# Editing a nanobody against a Bacillaceae endonuclease domain-containing protein

The target is an endonuclease domain-containing protein from Bacillaceae.

Target sequence, possibly a single domain: MERRLYNALVLNGYCVQTQVKCGPYRIDLVIGKLAIECDGKASHSFPSQKAHDRKKDAYLRKQGYKVVRISGNSIVNRMPQVLKRVKTRLN

Starting nanobody, numbered sequentially along the chain: EVQLVESGGGLVQPGGSLRLSCAASGFTFSSYYMSWVRQAPGKGLEWIGRISSSGSTKYNPSLESLVTISRDNSKNTLYLQMNSLRAEDTATYYCARLGPYDIFGLVDVDDVVWGQGTTVTVSS

This is the structural model for those sequences.
Amino acid sequence: MERRLYNALVLNGYCVQTQVKCGPYRIDLVIGKLAIECDGKASHSFPSQKAHDRKKDAYLRKQGYKVVRISGNSIVNRMPQVLKRVKTRLN
Amino acid sequence: EVQLVESGGGLVQPGGSLRLSCAASGFTFSSYYMSWVRQAPGKGLEWIGRISSSGSTKYNPSLESLVTISRDNSKNTLYLQMNSLRAEDTATYYCARLGPYDIFGLVDVDDVVWGQGTTVTVSS
Repeated sequence: MERRLYNALVLNGYCVQTQVKCGPYRIDLVIGKLAIECDGKASHSFPSQKAHDRKKDAYLRKQGYKVVRISGNSIVNRMPQVLKRVKTRLN
Repeated sequence: EVQLVESGGGLVQPGGSLRLSCAASGFTFSSYYMSWVRQAPGKGLEWIGRISSSGSTKYNPSLESLVTISRDNSKNTLYLQMNSLRAEDTATYYCARLGPYDIFGLVDVDDVVWGQGTTVTVSS
């Protein structure tokens, strides 16, 4: 999932960093100050993961990142819409 | 069937120059945008640039002074000229045929055809 999104972004001319450390957290994909988090279906189901995600997002926003979370289903089935979301967030 | 075959890789000394080729077959080469992408050992993909069907180029800003993409539509061949090579330019270099851009100026990854890659090693 993450690699599929990474390759799509690279082919569209973005300079993408992976597994970027930011304090206690690692960001899946970064373009400039856009943090992109790739969520699996299982992680969406667990309340403890949702609480962790909220804390992570708050921390990243405090550090100056815009945060977008993108589901694995969207990466597989709706890549054009995912890419549009990323492009929009970078403007 | 659509095929892209890169060539021209090899060992080159720091400061040297190298031209890579990508021979295209199985499609109307002159109708497609083409791209170069590289992958250094243990790293992810890095976009180098793309060239339109008419020859207009766009580059990764960090590489723009070092690379030139060109095409010869009469020979169905895409080129990458690299100058002032450094050890960090050691990578596998891939050509790619891009699909059509959508109304948002984006390419669908499922429409891309990849070559097999050619390896460039920059070492003394």

All structures and outcomes here are model predictions, so experiments might show something different.

## Trial 1

Q: The starting nanobody, our first reference, has no reliably modelled position on the target, so its contacts are unknown. Is it improved by G105→E + V112→W in its CDR3 loop?

A: It appears not; predicted binding worsens. Adding a charge and a bulky ring leaves the placement uncertain.

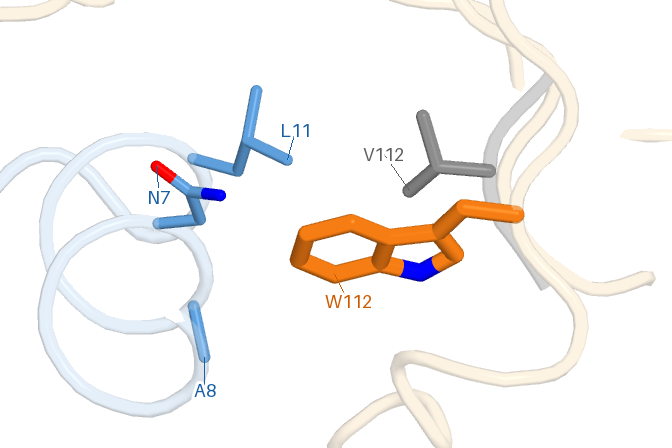
Binder V112→W with target N7, A8 and L11, showing the old side chain in gray, the new in orange and target residues in blue. In every panel, a dashed line is a polar contact in that particular model; the discussion ignores those that don't recur across predictions.

## Trial 2

Q: After L106→R + V109→L in CDR3, is the binder expected to attach better than before?

A: No, it is predicted to attach less well. One hydrophobic side chain becomes positively charged and another grows, but no dependable contacts emerge to explain the loss.

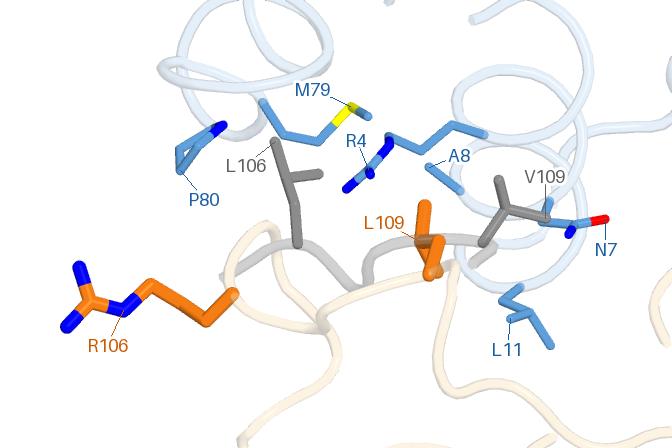
Binder V109→L + L106→R, old binder overlaid on the new pose, with target R4, N7, A8, L11, M79 and P80.

## Trial 3

Q: Can the CDR3 variant G105→Q + V107→Y out-bind the reference?

A: No, it falls short in the prediction. Both new side chains can form hydrogen bonds, yet the binder still finds no definite site.

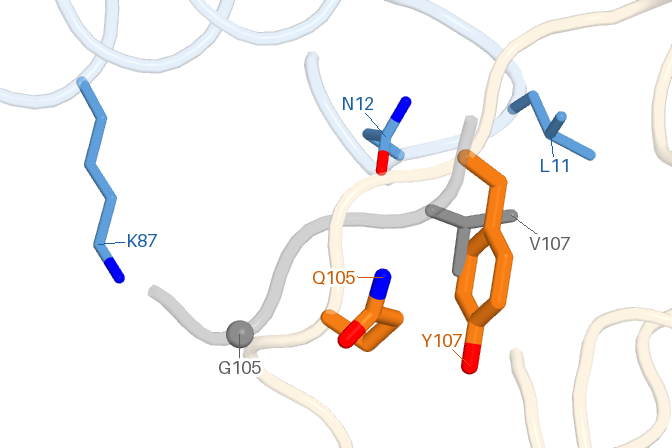
Binder V107→Y + G105→Q with target L11, N12 and K87.

## Trial 4

Q: Is L98→V + V107→D, also in CDR3, bad news for binding?

A: Yes, the prediction is bad news. Losing hydrophobic surface might contribute, though the modelled complex is too uncertain to tell.

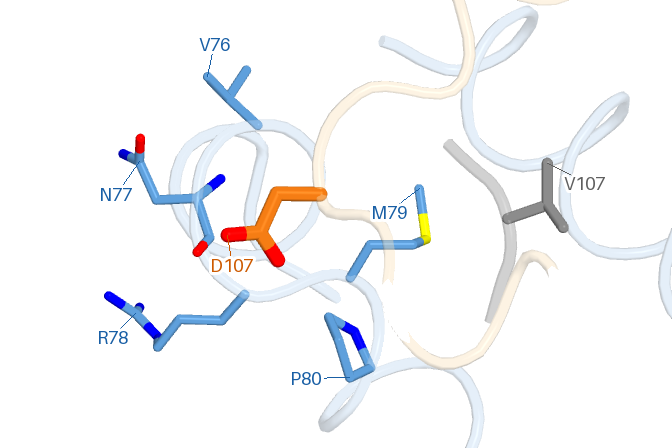
Binder V107→D, old binder overlaid on the new pose, with target V76 through P80.

## Trial 5

Q: How is the favourability of binding affected by F104→D + G105→H + V107→N in CDR3?

A: It is predicted to go down. This more polar loop yields no trustworthy interface, so the cause stays open.

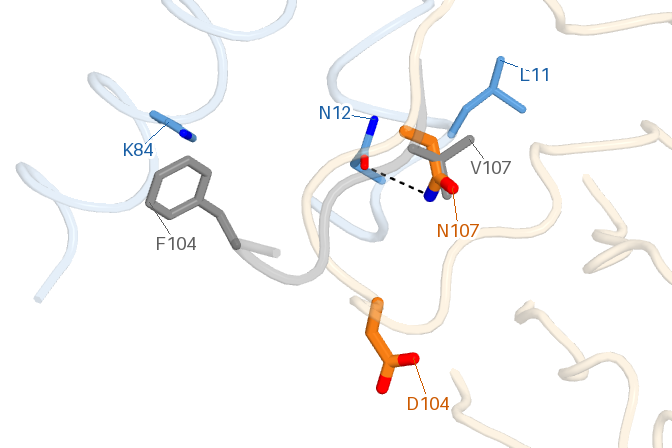
Binder V107→N + F104→D with target L11, N12 and K84.

## Trial 6

Q: How does L98→W + D110→Q, which adds a large ring to CDR3 and removes a negative charge, fare against the reference?

A: It fares worse in the prediction, again without a clear binding arrangement to suggest why.

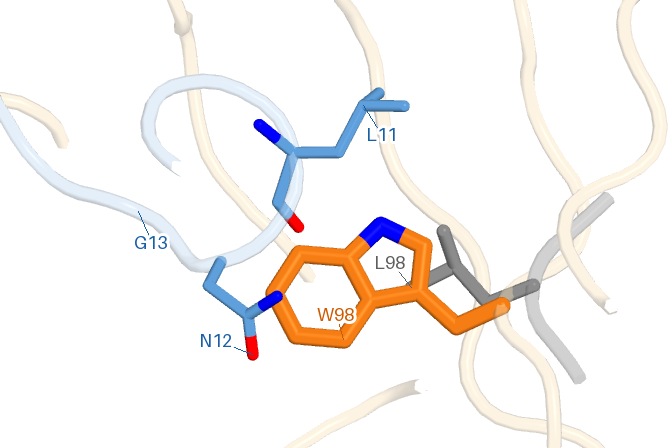
Binder L98→W with target L11, N12 and G13.

## Trial 7

Q: Is the binder improved by F104→V + G105→L, which puts two branched hydrophobic residues side by side in CDR3?

A: It appears not; computed binding weakens. Where the loop sits remains unresolved, and neither edit can be blamed alone.

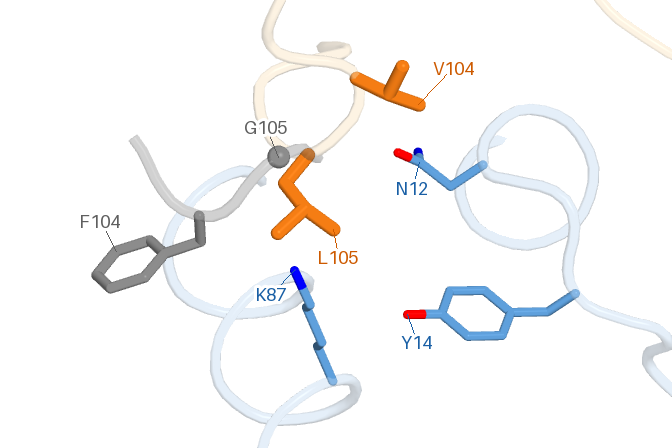
Binder F104→V + G105→L, old binder overlaid on the new pose, with target N12, Y14 and K87.

## Trial 8

Q: After G105→Y + D108→P in CDR3, does the modelled binder attach better?

A: No, it is predicted to attach less well, and the starting design remains the reference. Removing glycine and adding proline generally stiffen a loop, but no convincing pose results.

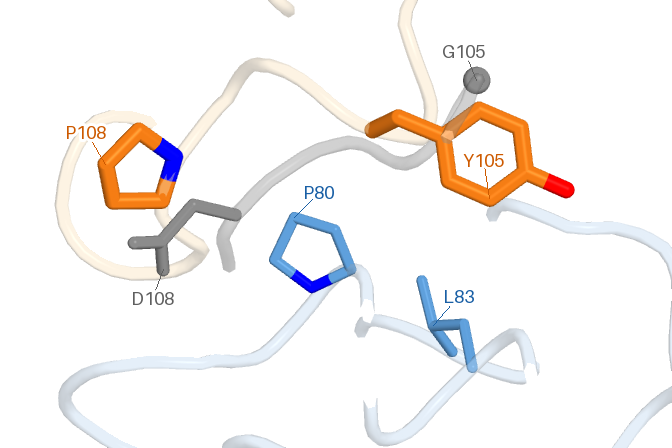
Binder G105→Y + D108→P, old binder overlaid on the new pose, with target P80 and L83.

## Trial 9

Q: Binder S31 lies in CDR1, and V107 and D110 in CDR3, all without known contacts. Can S31→K + V107→H + D110→Y out-bind the reference?

A: Yes, by a large predicted margin, and it becomes the reference. A well-defined pose appears. The backbone of binder H107 hydrogen-bonds to target N12, while binder Y110 rests against target M79 and P80 and hydrogen-bonds to the M79 backbone. Binder K31 makes no lasting contact. The CDR3 edits may help seat the loop, but none of the three edits is tested alone.

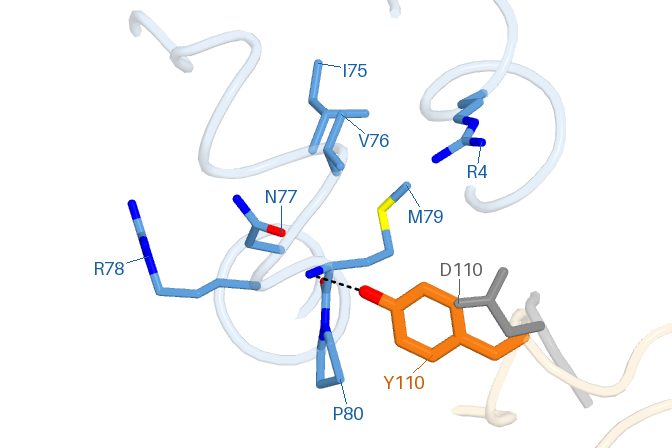
Binder D110→Y with target R4 and I75 through P80.

## Trial 10

Q: Binder L98 now lies against target L11, and binder G105 grazes target K87. Binder F104 leans on target K84 and hydrogen-bonds through its backbone to K87. Is L98→K + F104→Q + G105→Y bad news for binding?

A: Yes, predicted binding is far worse, and the edits are dropped. The pose becomes unreliable again. A charge beside hydrophobic target L11 could be costly, as could a ring where glycine leaves little room.

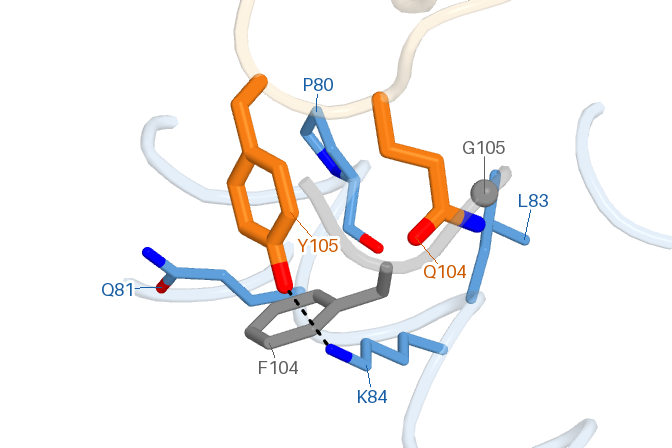
Binder F104→Q + G105→Y, old binder overlaid on the new pose, with target P80, Q81, L83 and K84.

## Trial 11

Q: Binder F104 contacts target K84 and K87, and binder Y110 contacts target M79 and P80. How is the favourability of binding affected by F104→G + Y110→E?

A: It is predicted to go up, and both edits enter the reference. Binder G104 loses the packing against target K84 but keeps the backbone hydrogen bond to K87, which needs no side chain. Binder E110 has no persistent contact, while binder V109 gains packing against target L11. Shedding two rings may let the loop settle better, although the contacts only partly explain the gain.

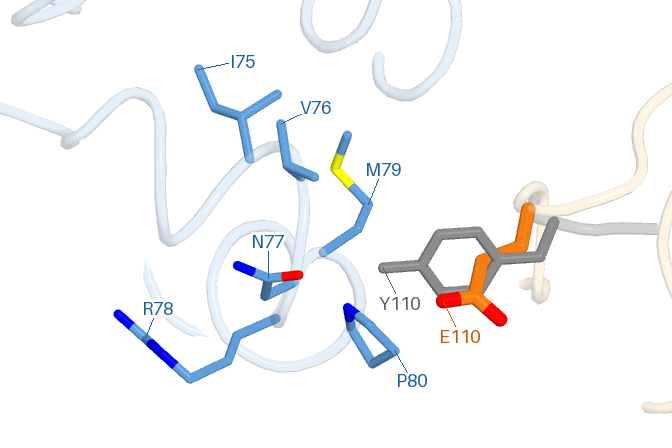
Binder Y110→E with target I75 through P80.

## Trial 12

Q: Binder L98 meets target L11, binder G105 brushes target N12 and K87, and binder L106 nestles among target N12, L83, K84 and K87. How does L98→V + G105→A + L106→I fare against the reference?

A: It fares far worse in the prediction and is set aside. The binder loses its defined placement despite the conservative edits. Valine is shorter than leucine, alanine restricts the backbone more than glycine, and isoleucine branches nearer the backbone than leucine; any of these could spoil a close fit.

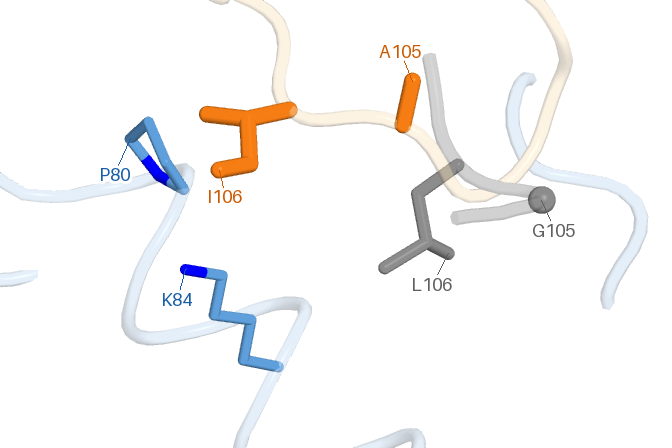
Binder L106→I + G105→A, old binder overlaid on the new pose, with target P80 and K84.

## Trial 13

Q: Binder G104 hydrogen-bonds to target K87, and binder L106 sits against target N12, L83, K84 and K87. Is the binder improved by G104→N + L106→F?

A: It appears not; predicted binding worsens sharply, so the reference stands. No new contacts can be trusted. Phenylalanine may fit leucine's site poorly, or asparagine may alter the loop's turn.

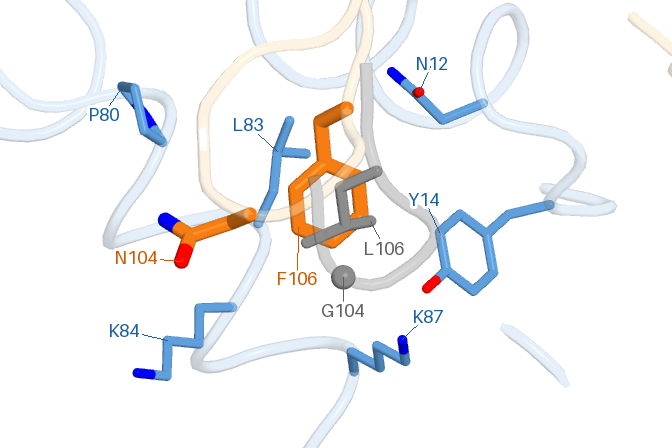
Binder L106→F + G104→N with target N12, Y14, P80, L83, K84 and K87.

## Trial 14

Q: Binder G105 skims target N12 and K87, both also touched by binder L106. After G105→W + L106→Y, is the binder expected to attach better?

A: No, it is predicted to attach far less well, and the reference is unchanged. Its position becomes uncertain, possibly because two adjacent rings cannot fit where glycine and leucine do.

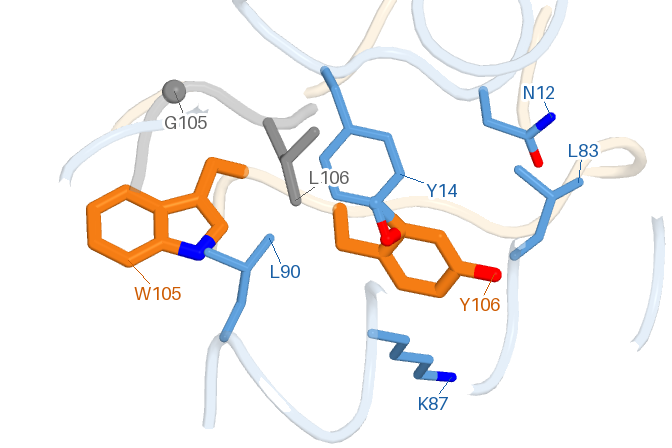
Binder L106→Y + G105→W, old binder overlaid on the new pose, with target N12, Y14, L83, K87 and L90.

## Trial 15

Q: Binder A96, at the base of CDR3, only just reaches target L11, while binder L106 contacts target N12, L83, K84 and K87. Can A96→F + L106→H out-bind the reference?

A: No, it falls far short in the prediction and is discarded. Binder F96 presses against target L11. Binder H106 keeps target N12, L83 and K87, loses K84, and adds packing and a hydrogen bond with Y14. Elsewhere, binder D102 meets target P80, and binder W114 loses target N7. The added contacts may not repay burying a polar ring in leucine's place, or F96 may displace the framework.

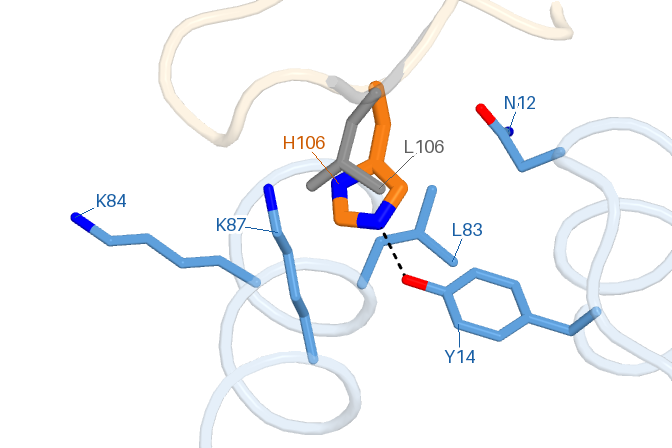
Binder L106→H with target N12, Y14, L83, K84 and K87.

## Trial 16

Q: In CDR3, binder D102 has no stable target contact, while V109 touches target A8 and L11. Is D102→I + V109→M bad news for binding?

A: No, the prediction is good news, and this variant becomes the reference. Binder M109 keeps both contacts and also reaches target M79, and binder H107 gains packing against target N12. Methionine's long, flexible side chain plausibly fills this hydrophobic patch better. Binder I102 has no consistent contact, though it could help indirectly.

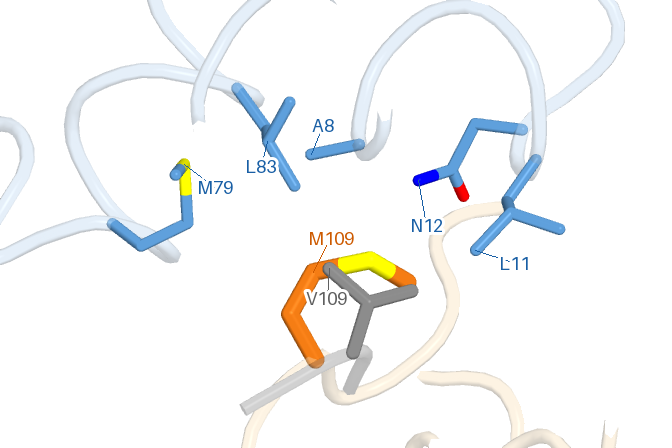
Binder V109→M with target A8, L11, N12, M79 and L83.

## Trial 17

Q: Binder G104 hydrogen-bonds to target K87, binder L106 lies among target N12, L83, K84 and K87, and binder V112 touches target L11. How is the favourability of binding affected by G104→I + L106→D + V112→L?

A: It is predicted to drop steeply, so the reference stays. Binder I104 meets target K84 but loses the K87 bond, binder D106 retains only target N12 and L83, and binder L112 still touches target L11. Binder I103 gains target P80, while binder H107 loses its packing against target N12. The missing bond and a charge beside hydrophobic L83 are likely costs.

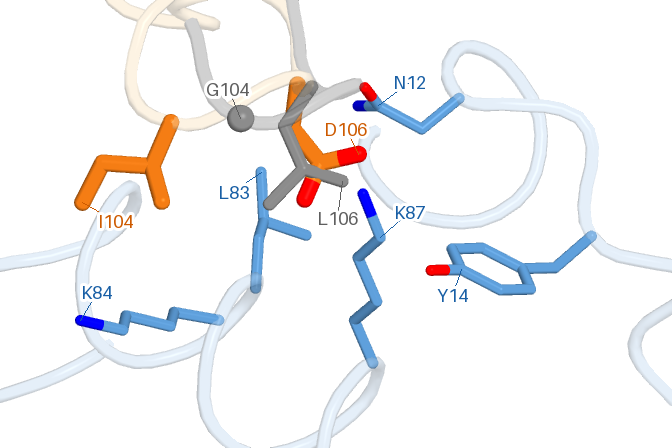
Binder L106→D + G104→I with target N12, Y14, L83, K84 and K87.

## What this target wants

The best design comes from trial 16 and is predicted to bind far better than the start, with a confidently modelled interface. It carries S31→K + D102→I + F104→G + V107→H + V109→M + D110→E.

Final sequence: EVQLVESGGGLVQPGGSLRLSCAASGFTFSKYYMSWVRQAPGKGLEWIGRISSSGSTKYNPSLESLVTISRDNSKNTLYLQMNSLRAEDTATYYCARLGPYIIGGLHDMEDVVWGQGTTVTVSS

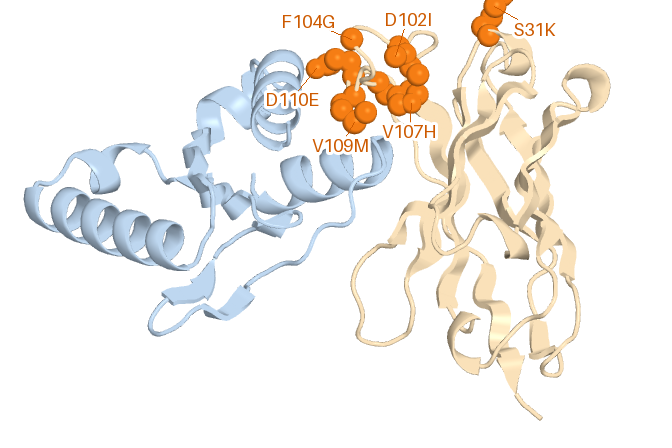
The final complex, with the target pale blue, the binder pale orange and side chains that differ from the start as orange spheres.

The predictions favor hydrophobic cover around target L11, supplied by binder L98, M109 and V112, with M109 spanning to target A8 and M79. The binder's framework extends that cover along the same helix: V37 meets target V10, L45 meets target Y6 and V10, W47 meets target V10, L11 and the adjoining G13, and W114 meets target N7 and L11.

They also favor leucine at binder 106, bridging target N12 and the helix bearing L83, K84 and K87, with glycines at 104 and 105 and histidine at 107. The hydrogen bonds come from the binder's backbone, linking L45, G104 and H107 to target Y6, K87 and N12 respectively. Rings at binder 104 and 110 appear dispensable.

The predictions argue against replacing binder L98 or L106, or enlarging G105. Every such variant does worse, although each carries other edits that may share the blame.